# Editing an antibody Fv against a DUF5678 domain-containing protein

Our target is a DUF5678 domain-containing protein from the TACK group.

Target sequence: MVGIVYQAPQISKEEYQKYRGKHVAIYKNKIIAEGNNSVEALKKALEKHPELKPEQIELYYIQIVDELIL

Starting Fv, with each chain numbered sequentially (H: marks heavy-chain residues, L: light-chain residues, and no prefix the target's): VH: QVQLVQSGAEVKKPGSSVKVSCKASGGSPIGYIDSWVRQAPGQGLEWMGRILSLFGKANYAQKFQGRVTITADKSTSTAYMELSSLRSEDTAVYYCARLPVFIYKDGDETYYWGQGTLVTVSS VL: DIQMTQSPSSVSASVGDRVTITCRASQGTRDPRAWYQQTPGKAPKLLIYAANKLQSGVPSRFSGSGSGTDFTLTISSLQPEDFATYYCQQRNKSQVTFGPGTKVDIK

Co-folded model of the target and the binder:
Amino acid sequence: MVGIVYQAPQISKEEYQKYRGKHVAIYKNKIIAEGNNSVEALKKALEKHPELKPEQIELYYIQIVDELIL
Amino acid sequence: QVQLVQSGAEVKKPGSSVKVSCKASGGSPIGYIDSWVRQAPGQGLEWMGRILSLFGKANYAQKFQGRVTITADKSTSTAYMELSSLRSEDTAVYYCARLPVFIYKDGDETYYWGQGTLVTVSS
Amino acid sequence: DIQMTQSPSSVSASVGDRVTITCRASQGTRDPRAWYQQTPGKAPKLLIYAANKLQSGVPSRFSGSGSGTDFTLTISSLQPEDFATYYCQQRNKSQVTFGPGTKVDIK
Repeated sequence: MVGIVYQAPQISKEEYQKYRGKHVAIYKNKIIAEGNNSVEALKKALEKHPELKPEQIELYYIQIVDELIL
Repeated sequence: QVQLVQSGAEVKKPGSSVKVSCKASGGSPIGYIDSWVRQAPGQGLEWMGRILSLFGKANYAQKFQGRVTITADKSTSTAYMELSSLRSEDTAVYYCARLPVFIYKDGDETYYWGQGTLVTVSS
Repeated sequence: DIQMTQSPSSVSASVGDRVTITCRASQGTRDPRAWYQQTPGKAPKLLIYAANKLQSGVPSRFSGSGSGTDFTLTISSLQPEDFATYYCQQRNKSQVTFGPGTKVDIK
């Protein structure tokens, strides 16, 4: 279901500032890794958590709000 | 896919207030921008304001400053626009538009729109 | 506040025609420009964002260009489904302004 907008898990303002403009890997509603693209974020997540499978990990891009139009 | 559902049409008296809701099915309000745009019958689009729910910060069009309040309820994934001191020229369809801050991996999703809410202000 | 004009206010054109809609702002900004399509009774639909980027699912016959105070939307070959009103939109800091709209009628 590529390209479908999902409701993102909750993050703090501090987490937003840290990860804005990055791709993040999420497991059980927590950011467990990040990268400059979805492949990198997934790779880092699996390196940190070798017990996980790729299908258990959600991948999102966090938009930079300064570029939003409305 | 996310669907935005707005509260139903309302008929209001001049001087009163209206509060329109906009709810996303199956969603979290965190990570969204909720924007409000209205359109009087036969007229163009008019931006009213937005809320960045993550920061709890709203920006209002100068025309509506002091009359409009935009809020969000994170627990129900619902945004609200309240317009006070209603006048007949406030008769319009009010739209909400939601922009995700988080998009599924390499997606390029932009705004999801509600169906619109007709508010009629008449004596 | 930025004031916006659109030209023409309406146009009647044939299928296959090239249609160009111009938007002028009272002052320029670095912020993105957008174009919206609206059919009667429906919410607006984003066509172009960041001045020239096509929203996913929008036909390639739509294009945007321009900078500063002058922006254009071009429909290279008008189709029957393009009967609509088109709005430009500009953001200046935290303020958003729509143009007055251009109605496109298909003969």

Every structure here is modeled, so take each effect on binding as a prediction, not a measurement.

## H:I103->L

We begin in CDR-H3 with H:I103->L, which outperforms the starting design in silico and becomes the baseline. Both residues pair backbone to backbone with Y61 and lie against Q63. Farther away, L:Q89 and L:F98 gain packing on I69 and L70, while H:L52 loses V65. The local contacts leave the gain unexplained.

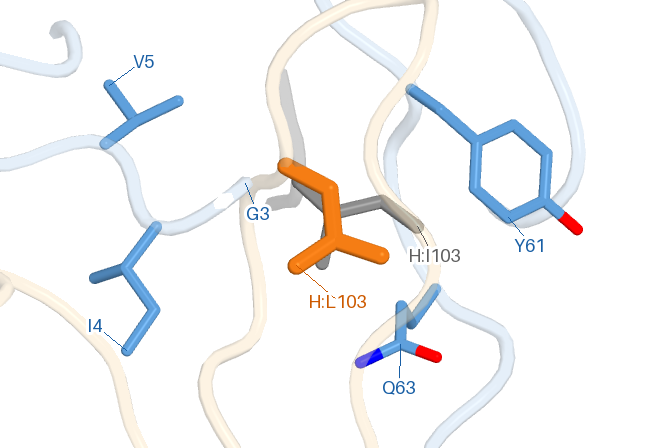
H:I103->L near Y61 and Q63, with the old side chain gray, the new one orange and target residues blue. Dashes in these pictures mark polar contacts in a single prediction; the text counts only contacts that most of the models share.

## H:L103->M

At the same position, H:L103->M scores below the baseline. Methionine keeps the Y61 hydrogen bonding and the Q63 contact. Perhaps its more flexible chain costs more to hold in place.

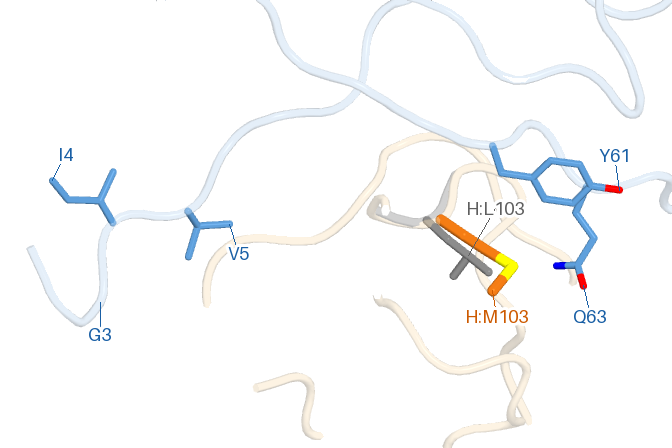
H:L103->M beside Y61 and Q63.

## H:G26->S and H:L103->I

Pairing H:G26->S with the reversion H:L103->I underperforms in silico. In CDR-H1, serine loses glycine's faint contact with Y6. Isoleucine keeps its partners and adds packing on Y61. The result agrees with the earlier preference for leucine, though serine may contribute.

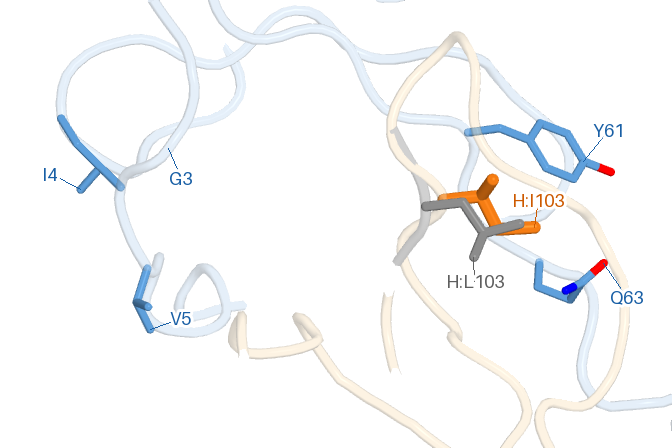
H:L103->I with Y61 and Q63.

## H:P29->D and H:E109->Y

Together, H:P29->D and H:E109->Y are predicted to be damaging. In CDR-H1, proline rests on I4, whereas aspartate only grazes A8. In CDR-H3, tyrosine trades a marginal Q63 contact for a hydrogen bond to the E67 backbone. That bond does not bring the pair out ahead.

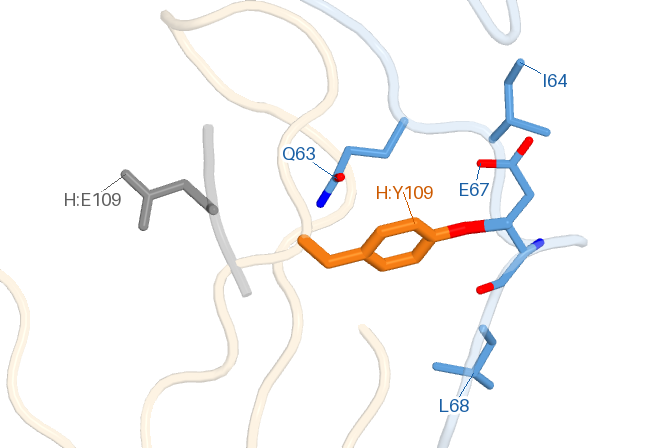
H:E109->Y near Q63, E67 and L68, with the old binder superposed on the new pose.

## H:L99->W

The CDR-H3 edit H:L99->W scores far below the baseline. Leucine sits against L68 in the target's hydrophobic tail, and with tryptophan the model finds no reliable placement. The indole is plausibly too large for this space.

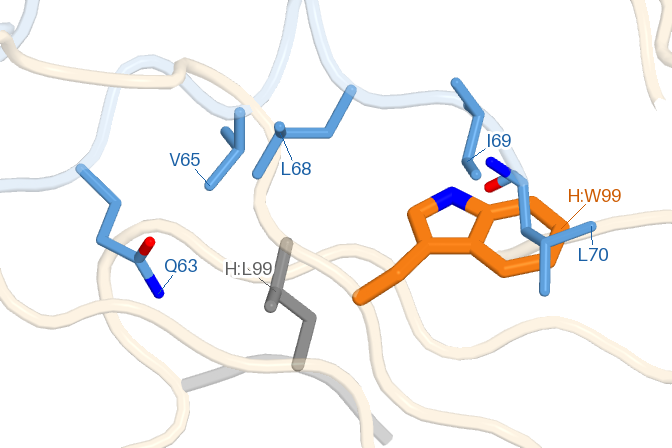
H:L99->W near L68, I69 and L70, with the variant superposed on the earlier design's pose.

## H:E109->F

On its own, H:E109->F underperforms in silico. Glutamate hardly reaches Q63, while phenylalanine packs against L68, and L:Y36 picks up L70. Notice that added hydrophobic contact need not help; these contacts do not explain the decline.

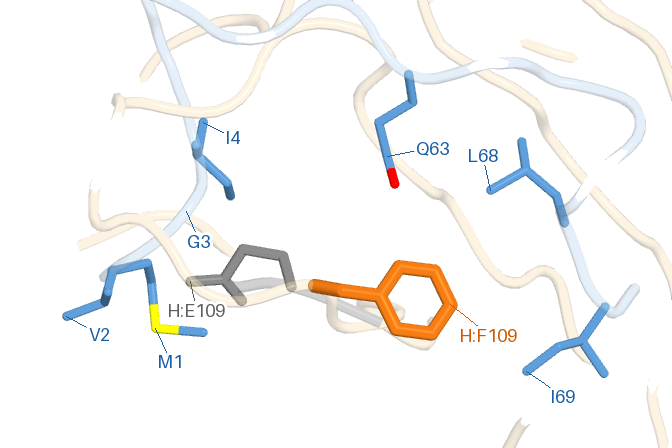
H:E109->F beside Q63, L68 and I69.

## H:Y111->E and L:P32->Y

The combination of H:Y111->E and L:P32->Y is predicted to be severely damaging. In the baseline, H:Y111 of CDR-H3 packs on L70 and hydrogen-bonds to its backbone, and L:P32 of CDR-L1 contacts I69. The variant has no dependable pose. Charge near the hydrophobic tail, crowding by the new ring, or both could be responsible.

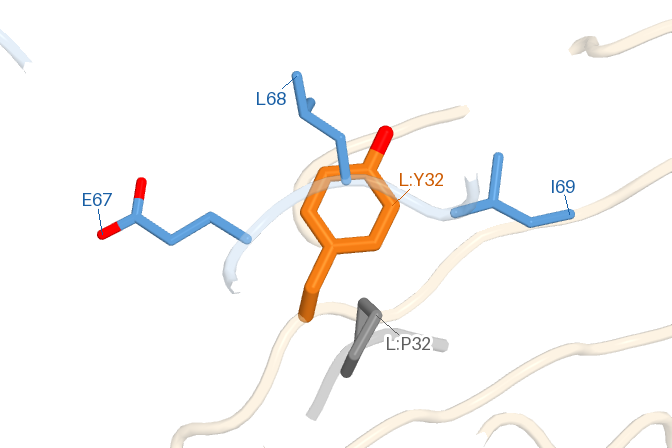
L:P32->Y near E67, L68 and I69.

## H:F55->L and L:P32->F

A variant with H:F55->L and L:P32->F also scores far below the baseline. The CDR-H2 phenylalanine lies against helix residues K13 and Y16, and the proline against I69. With both replaced, the docking is too uncertain to read, and we cannot divide the loss between them.

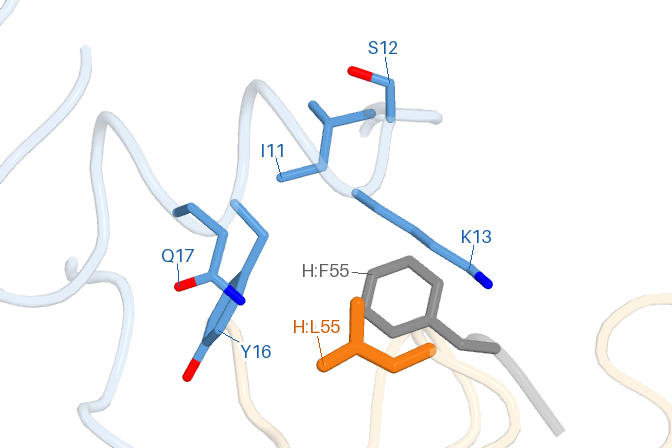
H:F55->L beside K13 and Y16.

## H:G27->S

Back in CDR-H1, H:G27->S scores below the baseline. A glancing contact with Y6 becomes an equally faint one with I4, which offers little explanation.

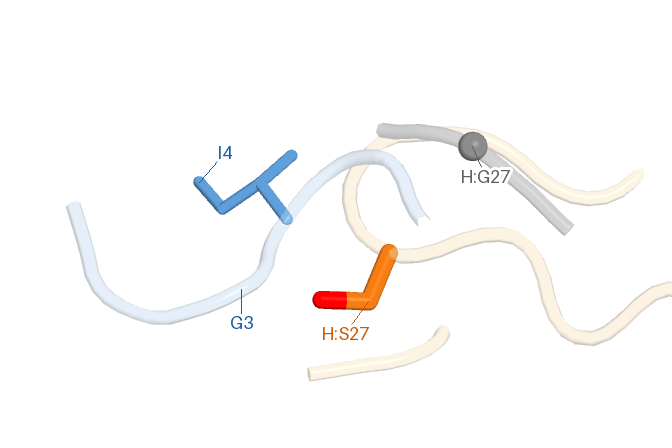
H:G27->S near G3 and I4, with the old binder superposed on the new pose.

## H:F55->V

Tested alone, H:F55->V underperforms heavily in silico, with no trustworthy pose. This isolates position 55. A broad ring can cover both the aliphatic stem of K13 and the ring of Y16, and valine is probably too small to do so.

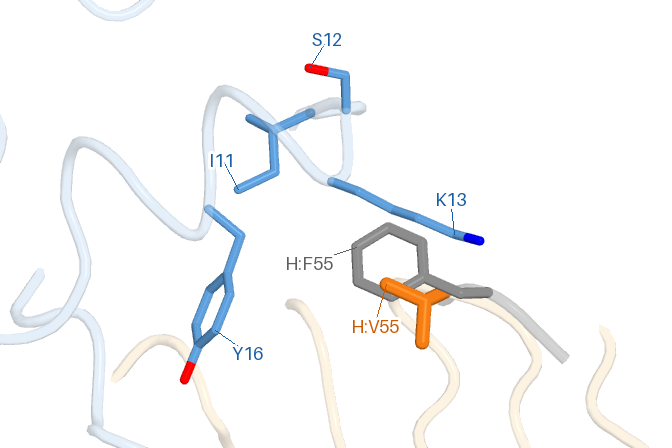
H:F55->V beside K13 and Y16.

## H:P29->F and H:Y104->H

Next, H:P29->F with H:Y104->H is predicted to be strongly advantageous, and both edits enter the baseline. Position 29 gives up I4 and has no stable partner. In CDR-H3, tyrosine contacts G3, I4, V5 and Y60. Histidine keeps only Y60 of these, but adds a hydrogen bond to E58.

Elsewhere, H:R50 gains a hydrogen bond to the V65 backbone, H:Y111 gains I69, and H:V101 loses Y16. A compact polar ring may suit the neighboring acid and aromatic, but neither edit is tested alone.

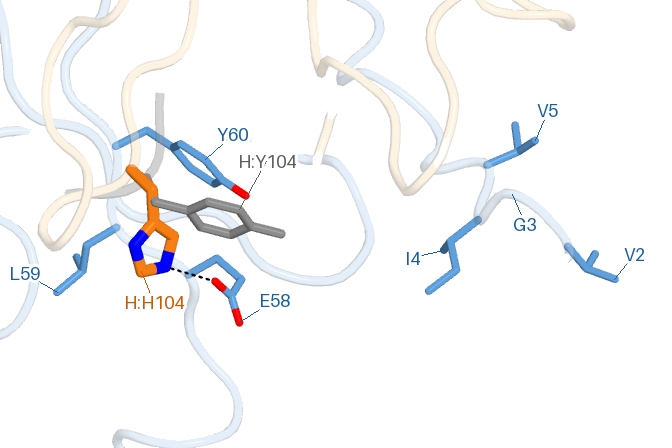
H:Y104->H with G3, I4, V5, E58 and Y60.

## H:F102->H

Against this new baseline, H:F102->H scores far lower. This CDR-H3 phenylalanine sits among P9, I11, I26, Y60 and I62. Histidine loses I11 and I26, and the bond from H:R50 to V65 disappears. A smaller, polar ring seems a poor match for this hydrophobic pocket.

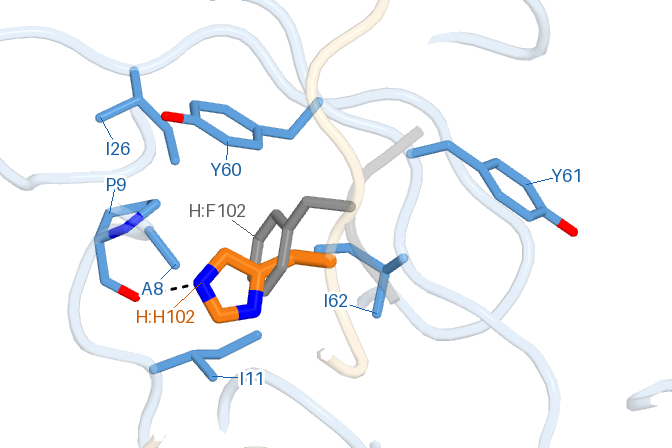
H:F102->H among P9, I11, I26, Y60 and I62.

## H:V101->L and H:H104->K

Two CDR-H3 edits, H:V101->L and H:H104->K, together underperform in silico. Leucine keeps the backbone pairing with Q63 but packs on Y16 and Q63 instead of V65. Lysine retains Y60 yet loses the E58 hydrogen bond, despite its complementary charge. H:R50 also releases V65. Any of these changes could matter.

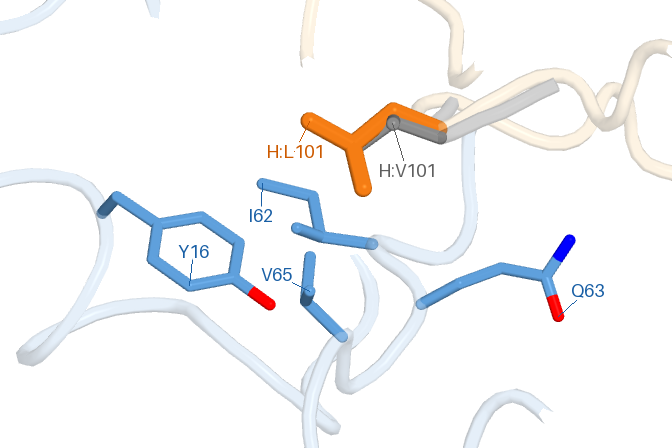
H:V101->L near Y16, Q63 and V65.

## H:G56->D and H:E109->Y

Combining H:G56->D with H:E109->Y is predicted to be damaging. Position 56, in CDR-H2, makes no lasting target contact either way. Like glutamate, tyrosine only brushes the target around Q63 and L68, and H:R50 again loses V65. So far, no variant with a ring at 109 has helped.

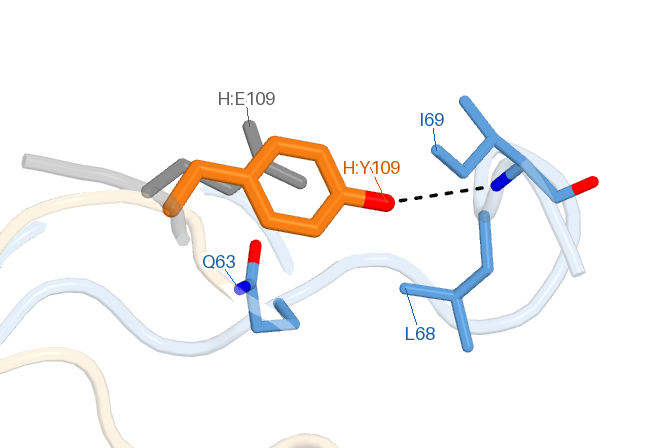
H:E109->Y near Q63, L68 and I69.

## H:G27->F

The edit H:G27->F is predicted to be tolerated, scoring about level with the baseline, which we keep. Glycine skims I4, and phenylalanine finds no consistent partner. Since a large ring passes where serine fell short on the earlier baseline, a simple need for glycine looks unlikely.

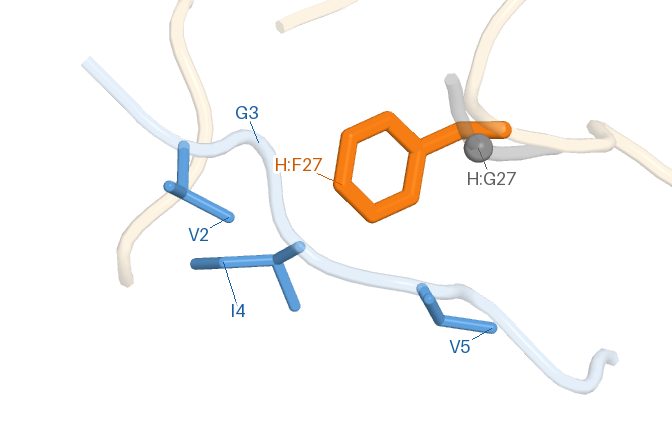
H:G27->F near V2, G3, I4 and V5.

## H:L54->W

In CDR-H2, H:L54->W scores below the baseline. Leucine lightly touches P9 and I11. Tryptophan reaches Y16, but neighboring H:F55 loses S12, so the larger ring may disturb how this loop meets the target.

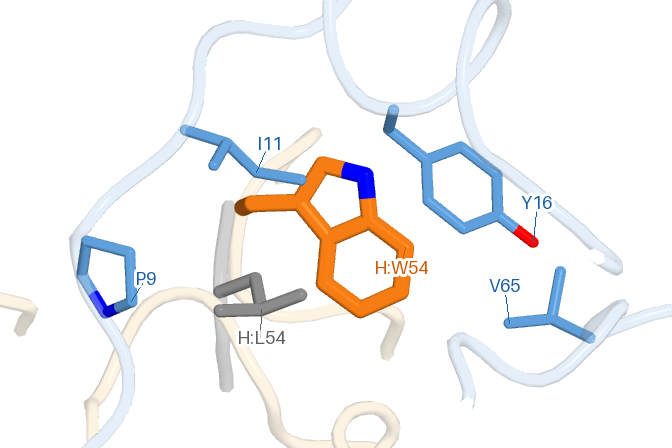
H:L54->W with P9, I11 and Y16.

## H:S28->E and H:R50->L

The pair H:S28->E and H:R50->L underperforms in silico. The CDR-H1 serine hydrogen-bonds to the Y6 backbone, and the CDR-H2 arginine to the backbones of V65 and L70. Their replacements make only glancing contacts. H:W47 gains a bond to L70, but H:F55 loses Y16 and I69 changes partners. The lost hydrogen bonds are a plausible cause, though we cannot separate the edits.

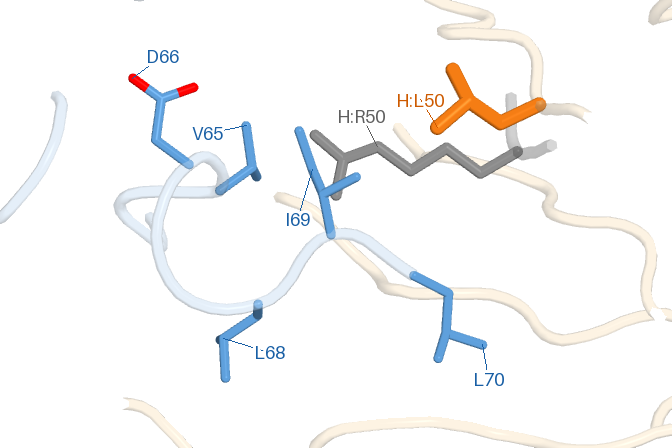
H:R50->L near V65, I69 and L70.

## H:I33->Y and H:R50->F

Making H:I33->Y alongside H:R50->F is predicted to be damaging. In CDR-H1, isoleucine's packing on V65 fades to a light touch with tyrosine. Phenylalanine cannot reproduce arginine's hydrogen bonds and has no steady contact. Both variants that remove H:R50 decline, although each carries a second edit.

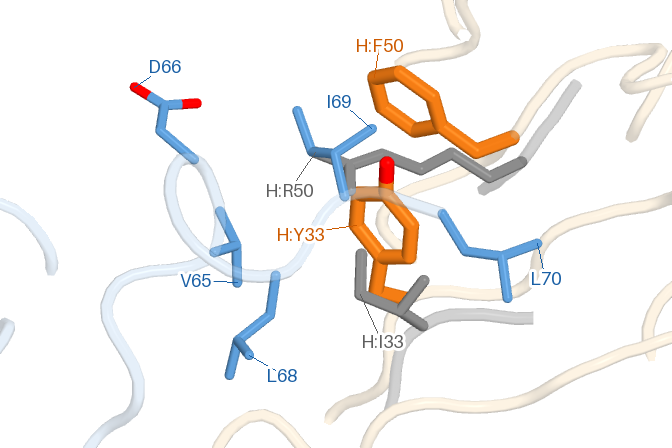
H:I33->Y and H:R50->F near V65, L68 and L70.

## What this target wants from a binder

The best design carries H:I103->L, H:P29->F and H:Y104->H. It scores far above the start, and its modeled interface is moderately confident.

Final sequence: VH: QVQLVQSGAEVKKPGSSVKVSCKASGGSFIGYIDSWVRQAPGQGLEWMGRILSLFGKANYAQKFQGRVTITADKSTSTAYMELSSLRSEDTAVYYCARLPVFLHKDGDETYYWGQGTLVTVSS VL: DIQMTQSPSSVSASVGDRVTITCRASQGTRDPRAWYQQTPGKAPKLLIYAANKLQSGVPSRFSGSGSGTDFTLTISSLQPEDFATYYCQQRNKSQVTFGPGTKVDIK

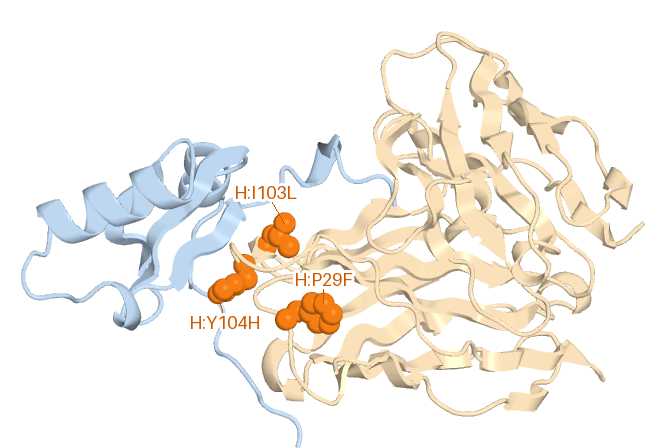
The final complex, with the target pale blue, the binder pale orange and side chains that differ from the start as orange spheres.

So what do the predictions favor? First, a CDR-H3 that runs along the target's strand, with H:V101, H:L103 and H:K105 pairing with the backbones of Q63, Y61 and L59. Leucine is preferred at H:103. H:F102 supplies a nonpolar ring for the pocket around I11, I26 and I62. Histidine at H:104 reaches both E58 and Y60, though its benefit is only seen alongside H:F29.

Second, they favor a large aromatic at H:55 against K13 and Y16. Third, they favor a close fit around the target's tail. H:L99 meets L68, and H:Y111, H:W113, L:L46 and L:V96 surround I69 and L70. H:R50, L:Q89 and L:R91 add hydrogen bonds to the backbone from V65 to L70.

The predictions argue against shrinking H:F55, putting a polar ring at H:102, or placing tryptophan at H:99 or H:54. Aromatics at H:109 bring no gain. With less certainty, because those edits come in pairs, they also discourage replacing H:R50 or H:Y111 and enlarging L:P32.